Refining an antibody Fv against a hydrogenase maturation protease

Our target is a hydrogenase maturation protease from the Asgard group, possibly a single domain of it: MKIAIIGLGNPIVGDDAVGIRVLDYIKENKILPYFVDIMVDVSLSGIGLVELFRGYDKVIIIDSMQSNQFEPGTVLRLNPDQFVSALHVSDYHNMDFFTAYEFGKEIYDDLPSNEQIVILGIEINYITVFSEQLSPEIKSKFNEIVNDVYQFIENEINQEKEIIRNVL

Our starting antibody Fv, numbered sequentially along each chain, is this: VH: QVQLVQSGAEVKKPGASVKVSCKASGYTFIYHSIHWVRQAPGQGLEWMGWIKPKIGETNYTQMFQGRVTMTRDTSISTAYMEVSRLRSDDTAVYYCARIPLGTPLGRYDDVWGKGTTVTVSS VL: QSALTQPPSASGSPGQSVTISCTGTSSDVGLSDDVSWYQQHPGKAPKLMIYEVSNRPSGVPDRFSGSKSGNTASLTVSGLQAEDEADYYCSSVGRNLILVFGGGTKLTVL

This is the structural model for those sequences.
């Protein structure tokens, strides 16, 4: 069993970096099983991002989102269809994640199934401010966000173990 | 404590419009979408659309494009749904609902209004 | 003509189990991994019983369970009780948060 955890974000665009900051903290301060690979500060998008999924049984993406439906700092578990605005590329430049993943399935034979790709979206108030720092609002909630993300990661790992047990 | 309170029953003639209100209390109104769902007598549930109260963004089912308008007033935590050019087959109970997208940890509660009966008859 | 197909009725005796199916008809409007089940008694608003295929909200008894295999989701009501007599709707969430409801199943407790 191999699980990839990928943090996405732009490190110089304030709260857009929250996924990267959270995953960095988890990498340095939390215990994860040996079969979990952590990829922080990934700047790839589209098919380049999907190529990183190759050979994994499950992929967990940690990213910011602006759904305008949740209090900033809320952490949600989403499937790929639900995370239409999660990628850190403007709407006019690239295939959305779902399109890139479906295309990748035509090219690669070792991608995880759609059900094994999970996005942990962190709601932010979008602020077009160039900064290496998180906003005061997100900073004040950072520990809660880390704990929520870490609990989701543990739940996904346990769910994957349950699937293996029930197939046997 | 969390609740959605809808306006009262309406009787309309064909060709008129109806506007139903949905007042939210017990939570932060702008951070949760409001869905509108209708149910004709003896029929199933039919999704009409949603509104995101923070920015006023809407998405309507194709059947209602051009006839439905969803709005909100954030100062009084109230969503509105208006159907124009009413027909007799628009006779239904109209519900507003707060239906979460995705799964926050430990919480997935929808909240439904009690419904507003709209009768369209000549 | 819902994109989600449910049997129009189901029945069981008290104490038995009943399973209600929900099948999508295409990938564009078919069954997603965000499947919910609603219970509706006459004259009342729908009540959420299952979300995301198999999870129960707080206060929903564990005799209500959900599952999904391929393009078919199932609601199982075990230990059937008289108050379980109601209409049951599946729903699915598509892209851009579009909800689709099944046609509904009237569950009768004999």
């Amino acid at each position: 069993m191999k699980i990839a955890i990928i943090g996405l974000g732009n490190p110089i665009v304030g709260d857009d970096a929250v996924g990267i900051r959270v995953l960095d903290y988890i990498k340095e301060n939390k215990i994860l099983p040996y079969f979990v690979d952590i990829m922080v500060d990934v700047s790839l998008s589209g098919i380049g991002l999907v190529e990183l999924f190759r050979g994994y049984d499950k992929v967990i993406i940690i990213d910011s989102m602006q759904s305008n439906q949740f209090e900033p700092g809320t952490v949600l578990r989403l499937n790929p269809d639900q995370f239409v605005s999660a990628l850190h590329v403007s709407d006019y430049h690239n295939m959305d994640f779902f399109t890139a993943y479906e295309f990748g399935k035509e090219i690669y034979d070792d991608l995880p199934s759609n059900e094994q790709i999970v996005i942990l979206g962190i709601e932010i108030n979008y602020i077009t401010v160039f900064s290496e720092q998180l906003s005061p609002e997100i900073k004040s909630k950072f520990n809660e966000i880390v704990n929520d993300v870490y609990q989701f990661i543990e739940n996904e790992i346990n769910q994957e173990k349950e699937i293996i047990r029930n197939v046997l | 404590q969390v609740q959605l309170v809808q306006s009262g029953a309406e009787v309309k003639k064909p060709g008129a419009s109806v506007k139903v209100s949905c007042k939210a209390s017990g939570y932060t109104f702008i951070y949760h979408s409001i869905h509108w769902v209708r149910q004709a007598p003896g029929q199933g549930l039919e999704w009409m659309g949603w509104i995101k109260p923070k920015i006023g963004e809407t998405n309507y089912t194709q059947m209602f494009q051009g006839r439905v308008t969803m709005t909100r007033d954030t100062s009084i935590s109230t969503a509105y749904m208006e159907v124009s050019r009413l027909r007799s087959d628009d006779t239904a109970v109209y519900y507003c609902a707060r239906i979460p997208l995705g799964t926050p940890l430990g919480r997935y509660d929808d909240v439904w209004g009690k419904g507003t009966t709209v009768t369209v008859s000549s | 003509q819902s994109a989600l197909t449910q049997p129009p009725s189901a029945s069981g005796s008290p104490g038995q189990s009943v399973t209600i199916s929900c099948t999508g008809t295409s990938s564009d409007v078919g069954l997603s991994d965000d499947v919910s089940w609603y219970q509706q008694h006459p004259g009342k608003a729908p009540k959420l019983m299952i979300y995301e295929v198999s999870n129960r909200p707080s206060g929903v008894p564990d005799r209500f369970s959900g599952s999904k295999s391929g393009n078919t989701a199932s609601l199982t009501v075990s230990g059937l009780q008289a108050e379980d007599e109601a209409d049951y709707y599946c729903s699915s969430v598509g892209r851009n948060l579009i909800l689709v409801f099944g046609g509904g199943t009237k569950l009768t407790v004999l």

The site has two main parts. The target's loop around Gln69 and Phe70 meets heavy-chain CDR-H1 and CDR-H2, while heavy-chain CDR-H3 reaches from Phe70 across strand residue Leu76 to a helix bearing Asp148 and Phe152. Every structure and binding effect we discuss is a computational prediction, not a measurement. Each design is built from the best so far, the incumbent, and compared with it.

We begin with heavy-chain L105I and light-chain R95W/N96I. Once this variant is considered, binding is expected to decrease relative to the incumbent. Heavy-chain Leu105 rests against the target's Asp148, Gln151 and Phe152, light-chain Arg95 lies against target Phe98, and light-chain Asn96 grazes target Val84. The variant has no reliable pose, so we cannot read its contacts. Isoleucine branches closer to the backbone than leucine and may fit the helix less well. We keep the starting design.

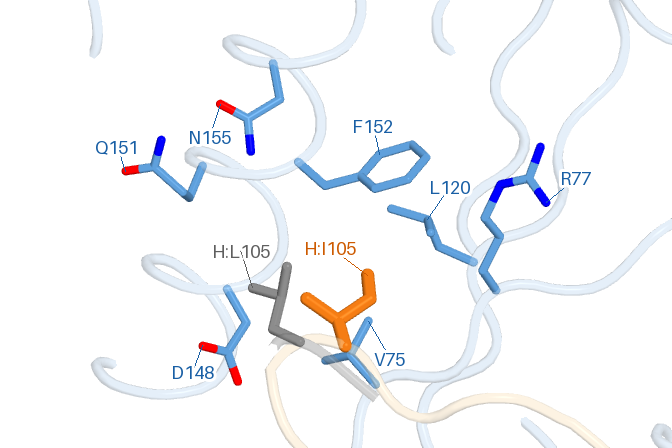
Heavy-chain L105I near target Asp148, Gln151 and Phe152, with the old side chain gray, the new one orange and target residues blue. Here and below, any dashes link polar atoms that lie close in one sampled model; the description keeps to bonds found in a majority of the models.

Next comes heavy-chain I55V/G102N with light-chain D33I. The model suggests that this leaves affinity far lower than before. In the incumbent, heavy-chain Ile55 touches target Asn68, heavy-chain Gly102 skims the target's Leu76 to Leu78 strand, and light-chain Asp33 sits near the like-charged target Glu115. Removing that repulsion sounds helpful, but no convincing complex emerges. Perhaps polar asparagine suits the leucine-rich strand poorly.

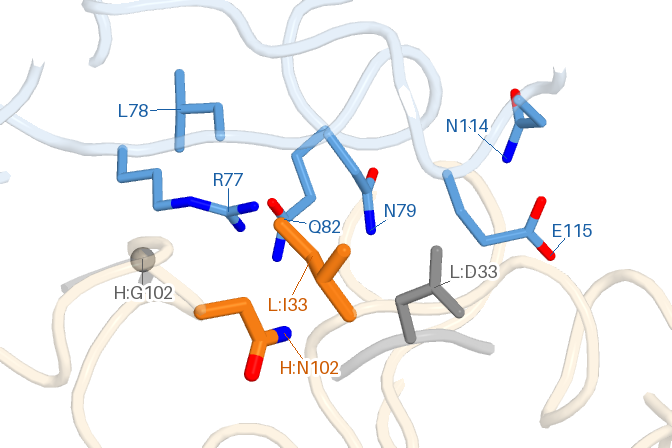
Light-chain D33I and heavy-chain G102N, laid onto the earlier pose, with target Leu78, Gln82 and Glu115.

Another design combines heavy-chain Y31M/T103N with light-chain D34R. It is predicted to be much the weaker binder. Heavy-chain Tyr31 lies along the target's Phe70, Glu71 and Pro72, its backbone hydrogen-bonded to that of Phe70. Heavy-chain Thr103 brushes the target's strand, and light-chain Asp34 hydrogen-bonds to target Gln82. Trading a flat ring for flexible methionine could cost packing, as could reversing a charge, but the pose is too uncertain to tell.

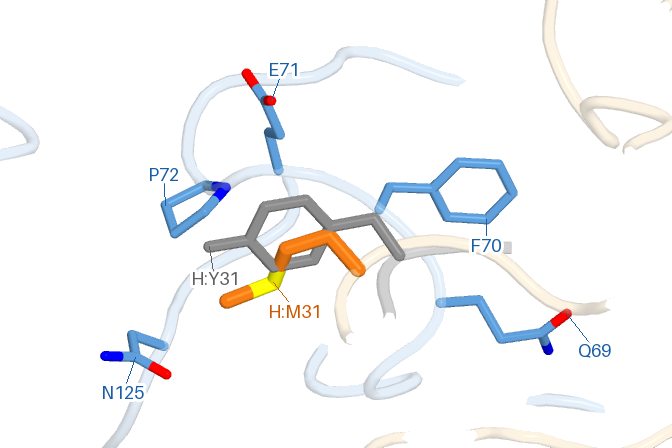
Heavy-chain Y31M beside target Phe70, Glu71 and Pro72.

Where heavy-chain I55V/P104D and light-chain R95K are made, predicted affinity falls steeply. The two conservative substitutions alter the residues touching target Asn68 and Phe98. The more drastic one replaces heavy-chain Pro104, which sits on target Leu76. We get no dependable pose, but a carboxylate against leucine and the loss of proline's rigidity are plausible costs.

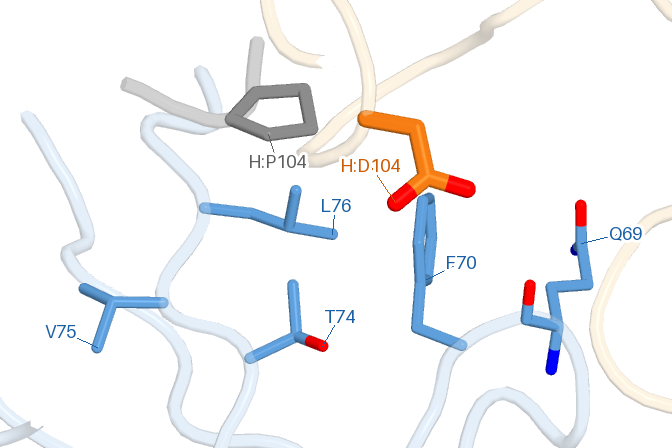
Heavy-chain P104D, laid onto the earlier pose, near target Phe70, Thr74 and Leu76.

With heavy-chain G102L and light-chain L31I, the predicted hold on the target tightens. Where glycine hardly reached the surface, heavy-chain Leu102 packs against the target's Phe70, Leu76 and Leu78. Nearby, heavy-chain Leu105 gives up target Gln151 but gains packing and a backbone hydrogen bond with target Val75. Light-chain position 31 makes no lasting contact before or after, so covering the hydrophobic patch is the likelier explanation, though neither substitution is tested alone. This becomes the incumbent.

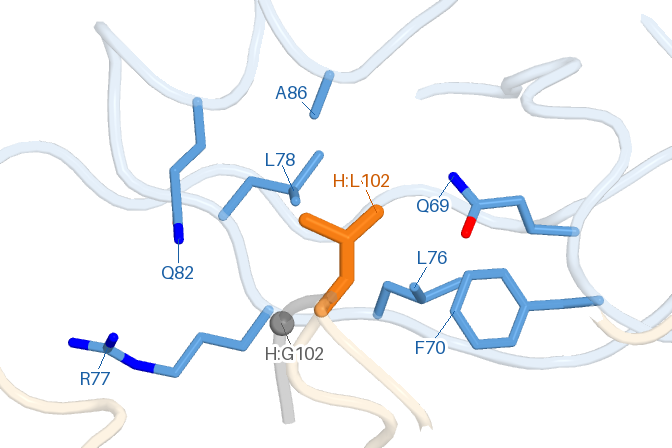
Heavy-chain G102L among target Phe70, Leu76 and Leu78.

For predicted binding, heavy-chain H32R/L102D is strongly detrimental. Heavy-chain His32 only grazes the target's Gln69 and Glu71, whereas Leu102 covers the hydrophobic patch. The variant cannot be placed with confidence. Aspartate there would have to shed water without an obvious charged partner, which may explain much of the loss.

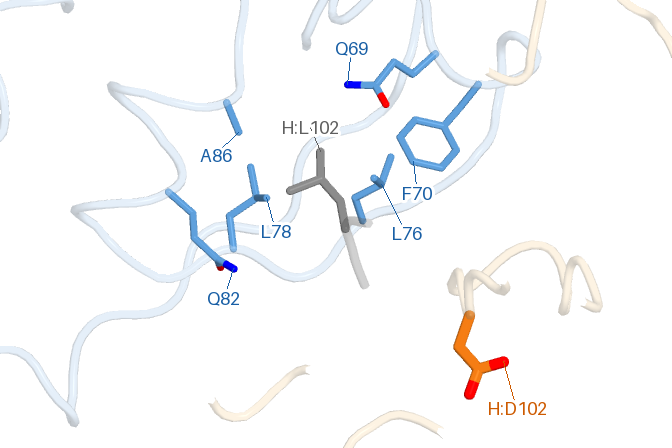
Heavy-chain L102D, laid onto the earlier pose, facing target Phe70, Leu76 and Leu78.

Once we consider heavy-chain Y31E/L102W/L105F, binding is expected to decrease sharply. All three positions are well engaged in the incumbent: Tyr31 on the target's loop, Leu102 on its hydrophobic patch, and Leu105 between its Val75 and Phe152. No credible pose survives. The new rings may be too bulky for spaces that hold leucine, and glutamate would arrive beside the target's own Glu71.

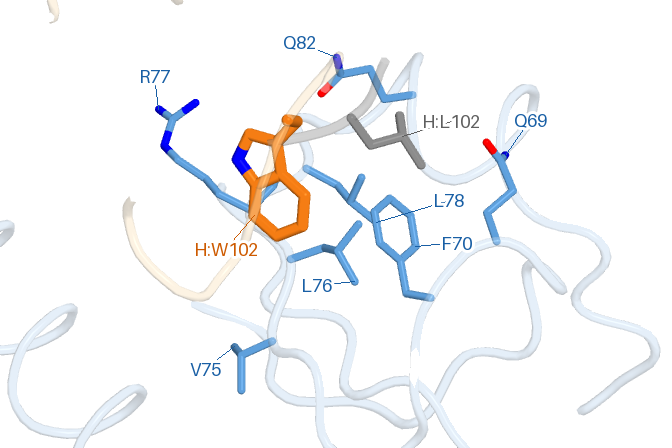
Heavy-chain L102W, laid onto the earlier pose, with target Phe70, Leu76 and Leu78.

The model suggests that heavy-chain Y31F/E57M/T103H leaves affinity much lower than before. In the incumbent, heavy-chain Glu57 has no stable target contact, and Thr103 forms a backbone hydrogen bond with target Arg77. Phenylalanine keeps the ring of Tyr31 and drops only its hydroxyl, yet the docking becomes uncertain. Histidine might disturb the backbone pairing, but the contacts do not settle the cause.

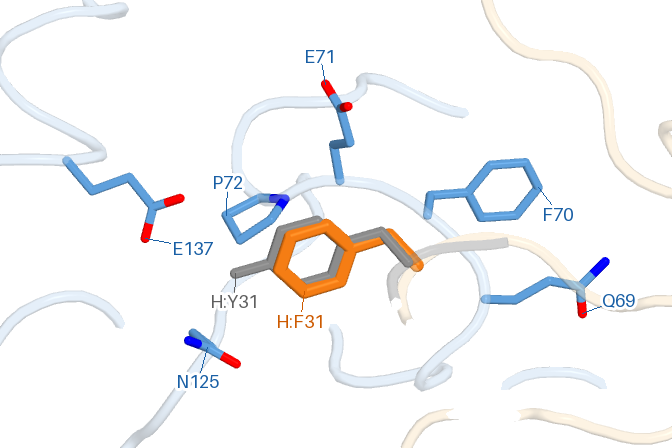
Heavy-chain Y31F alongside target Phe70, Glu71 and Pro72.

The heavy-chain H32L/K54Y/I55Y variant is computed to be a far weaker binder than the incumbent. Beyond the light touch of His32, it changes Lys54, which hydrogen-bonds to the target's Asn68 and Asn125, and Ile55, which leans on Asn68. Without a trustworthy pose we can only infer that adjacent tyrosines crowd this polar corner and replace lysine's flexible donor poorly.

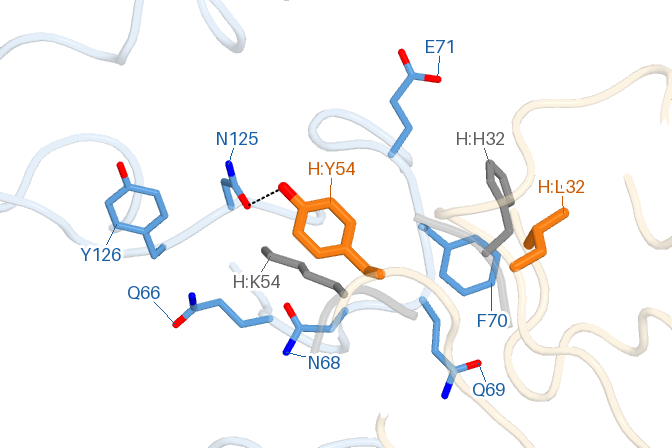
Heavy-chain K54Y and H32L near target Asn68, Gln69, Glu71 and Asn125.

Where heavy-chain Y31I/L102F and light-chain L97W are made, modelled affinity drops a long way. Heavy-chain Tyr31 loses the ring that covers the target's loop, and light-chain Leu97, just brushing target Gln69, grows considerably. The variant finds no well-defined position. Phenylalanine is hydrophobic, like the leucine it replaces, so any fault at heavy-chain 102 is probably one of shape.

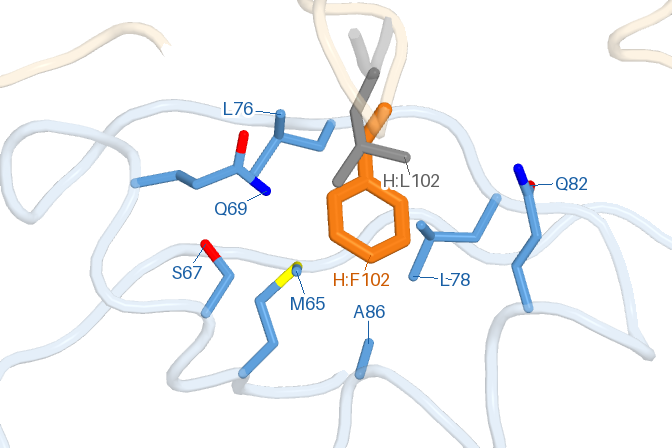
Heavy-chain L102F near target Gln69, Leu76 and Leu78.

With heavy-chain K52I/T103V and light-chain S32G, the hold on the target is expected to tighten. Heavy-chain Lys52 hydrogen-bonded to the backbone of target Ser67 and lay against Gln69. Isoleucine forfeits that bond but packs on both Asn68 and Gln69, and may be cheaper to bury than a charge. Heavy-chain Val103 only skims the strand, without threonine's backbone bond to target Arg77. Light-chain position 32 stays out of steady contact, while light-chain Leu97 picks up target Ser85. We carry all three substitutions forward, without knowing how they share the credit.

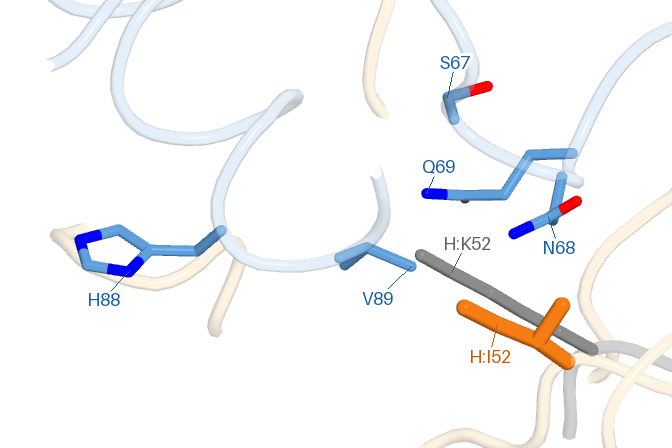
Heavy-chain K52I beside target Ser67, Asn68 and Gln69.

Heavy-chain P100D/D110N with light-chain D34S is predicted to be beneficial for binding. Heavy-chain Asp100 reaches target Phe70, which proline did not steadily touch. Heavy-chain position 110 remains off the interface, and light-chain position 34 by now only grazes target Gln82, with either side chain. The larger change is in CDR-H1: Tyr31 loses its backbone bond to target Phe70 but gains packing on Gln69, and His32 forms a backbone bond with Gln69. Heavy-chain Lys54 also loses its hydrogen bond to target Asn68. Aspartate is no natural partner for phenylalanine, so the gain may come from the loops resettling. This is our new incumbent.

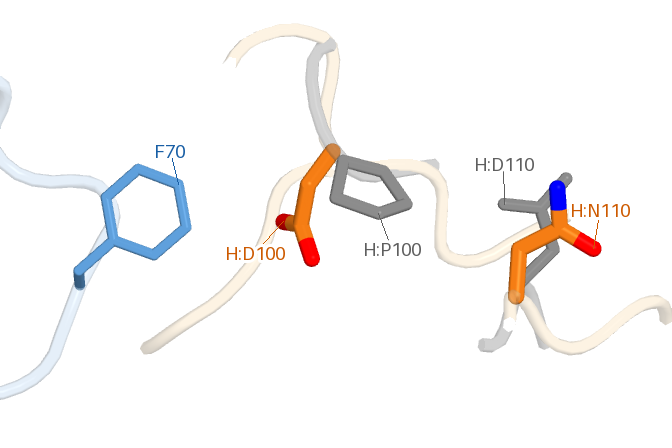
Heavy-chain P100D and D110N, shown with target Phe70.

When heavy-chain Y31N/I52D/D100M is considered, binding is expected to fall far below the incumbent's. Together these positions touch the target's loop from Asn68 through Pro72. Small polar residues at 31 and 52 probably strip away packing surface, and whatever methionine offers target Phe70, no secure pose results.

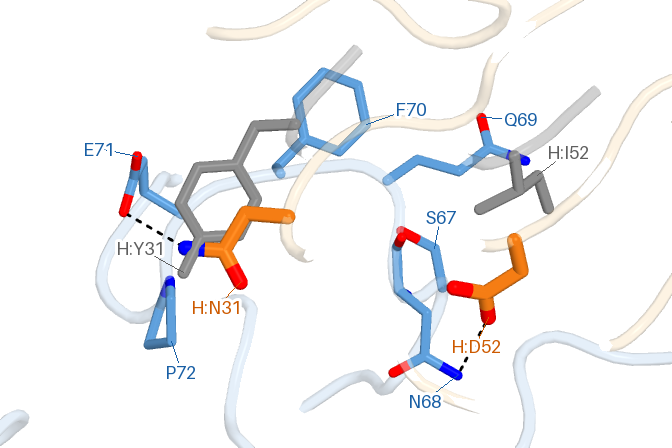
Heavy-chain Y31N and I52D along the target loop from Ser67 to Pro72.

The model suggests that heavy-chain S33D/K54T/V103W leaves affinity greatly reduced. Heavy-chain Ser33 hydrogen-bonds to target Gln69, Lys54 does so to target Asn125, and Val103 sits lightly by the strand. The variant's placement is unresolved. Threonine may be too short to reach Asn125, and tryptophan too large beside the strand.

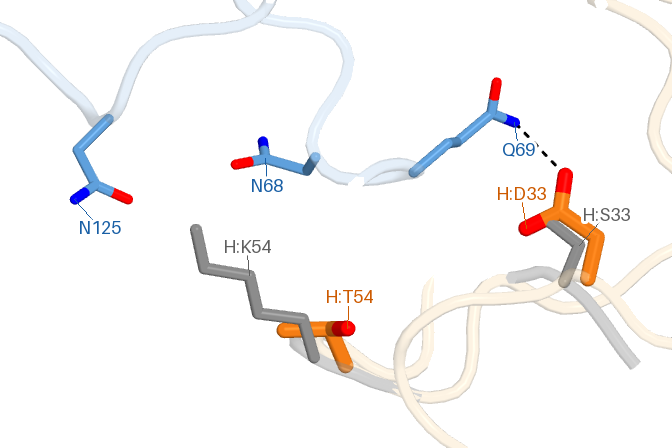
Heavy-chain K54T and S33D with target Asn68, Gln69 and Asn125.

The variant carrying heavy-chain Y31V and light-chain L97S is predicted to be the weaker binder. Here we can see what changes. Tyrosine spans the target's Gln69 through Pro72, while valine keeps only Phe70 and Glu71. Light-chain position 97 merely swaps a glancing contact with target Ala86 for one with Ser85. The smaller footprint at heavy-chain 31 is the likelier cause.

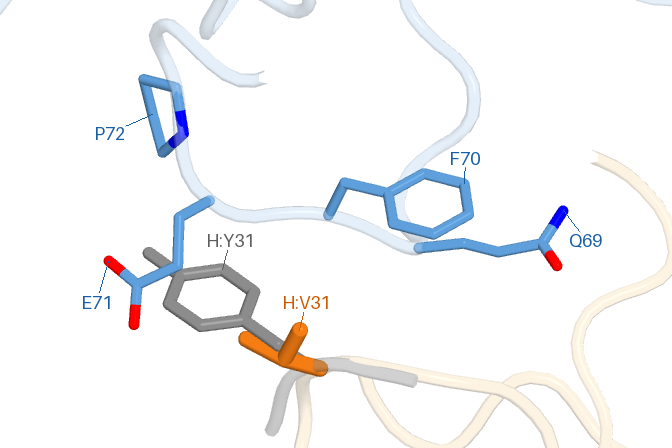
Heavy-chain Y31V against target Gln69, Phe70, Glu71 and Pro72.

Where heavy-chain S33D and light-chain L97I are made, computed affinity slips. Locally, both look good: heavy-chain Asp33 keeps the hydrogen bond to target Gln69 and adds packing, and light-chain Ile97 settles against target Ser85. But heavy-chain Tyr31 and His32 lose their packing and backbone bond, respectively, with Gln69, and heavy-chain Ile52 loses target Asn68. The larger aspartate may gain its contact by displacing the loop from its neighbours.

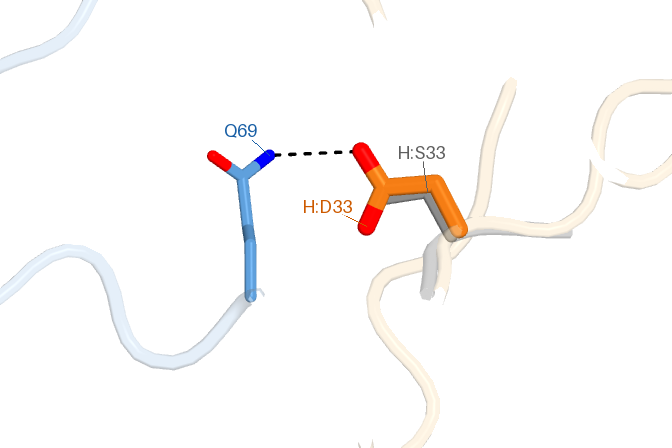
Heavy-chain S33D next to target Gln69.

With heavy-chain I55L/L102F/L105R, the predicted hold loosens severely. In the incumbent, heavy-chain Ile55 touches target Asn68, Leu102 meets Phe70, Leu78 and Gln82, and Leu105 nestles among Val75, Arg77, Asp148 and Phe152. Arginine could in principle pair with Asp148, but it would also approach Arg77 and bring charge against hydrophobic residues. We obtain no firm pose, and the other substitutions may contribute.

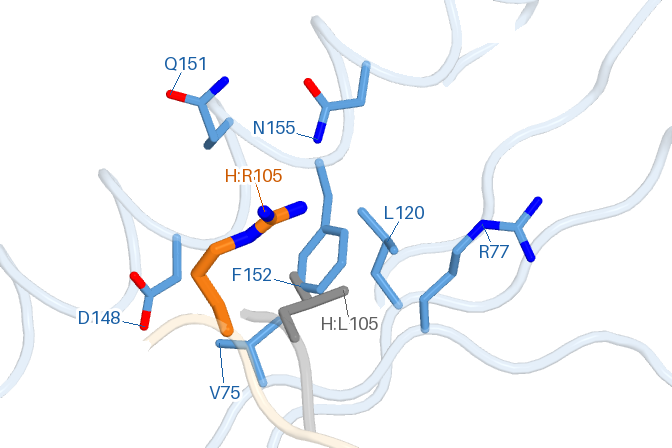
Heavy-chain L105R among target Val75, Arg77, Asp148 and Phe152.

The best design overall therefore carries heavy-chain K52I/P100D/G102L/T103V/D110N and light-chain L31I/S32G/D34S. It has a confidently modelled interface and is predicted to bind far better than the start.

Its sequence is: VH: QVQLVQSGAEVKKPGASVKVSCKASGYTFIYHSIHWVRQAPGQGLEWMGWIIPKIGETNYTQMFQGRVTMTRDTSISTAYMEVSRLRSDDTAVYYCARIDLLVPLGRYDNVWGKGTTVTVSS VL: QSALTQPPSASGSPGQSVTISCTGTSSDVGIGDSVSWYQQHPGKAPKLMIYEVSNRPSGVPDRFSGSKSGNTASLTVSGLQAEDEADYYCSSVGRNLILVFGGGTKLTVL

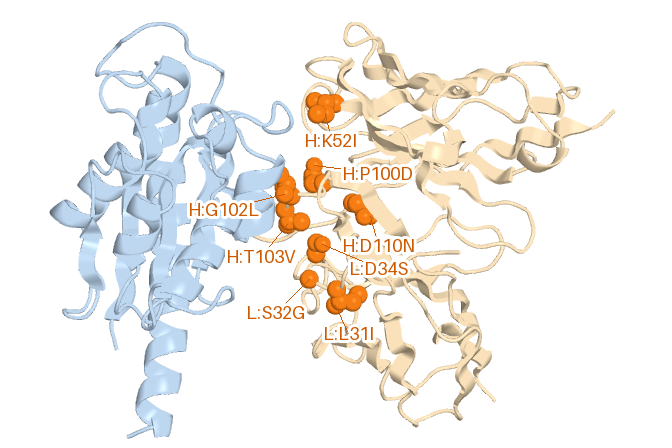
The final complex, target pale blue and binder pale orange, with side chains that differ from the start as orange spheres.

So what does this target want? The predictions favor an interface carried by the heavy chain, with the caution that substitutions always came in groups. On the target's loop, they favor heavy-chain Tyr31 for broad coverage, His32 for its backbone bond and a small Ser33 to hydrogen-bond with Gln69. Isoleucines at heavy-chain 52 and 55 pack around target Asn68, and the long Lys54 reaches target Asn125.

In heavy-chain CDR-H3, they favor Asp100 and Pro104 beside target Phe70, a compact valine at 103, and leucines at 102 and 105, one covering the patch by Phe70 and Leu78, the other lying between Val75 and Phe152. They disfavor designs that put charges or aromatic rings in place of those leucines, replace Tyr31, or gain one contact with the target's loop at the expense of those around it.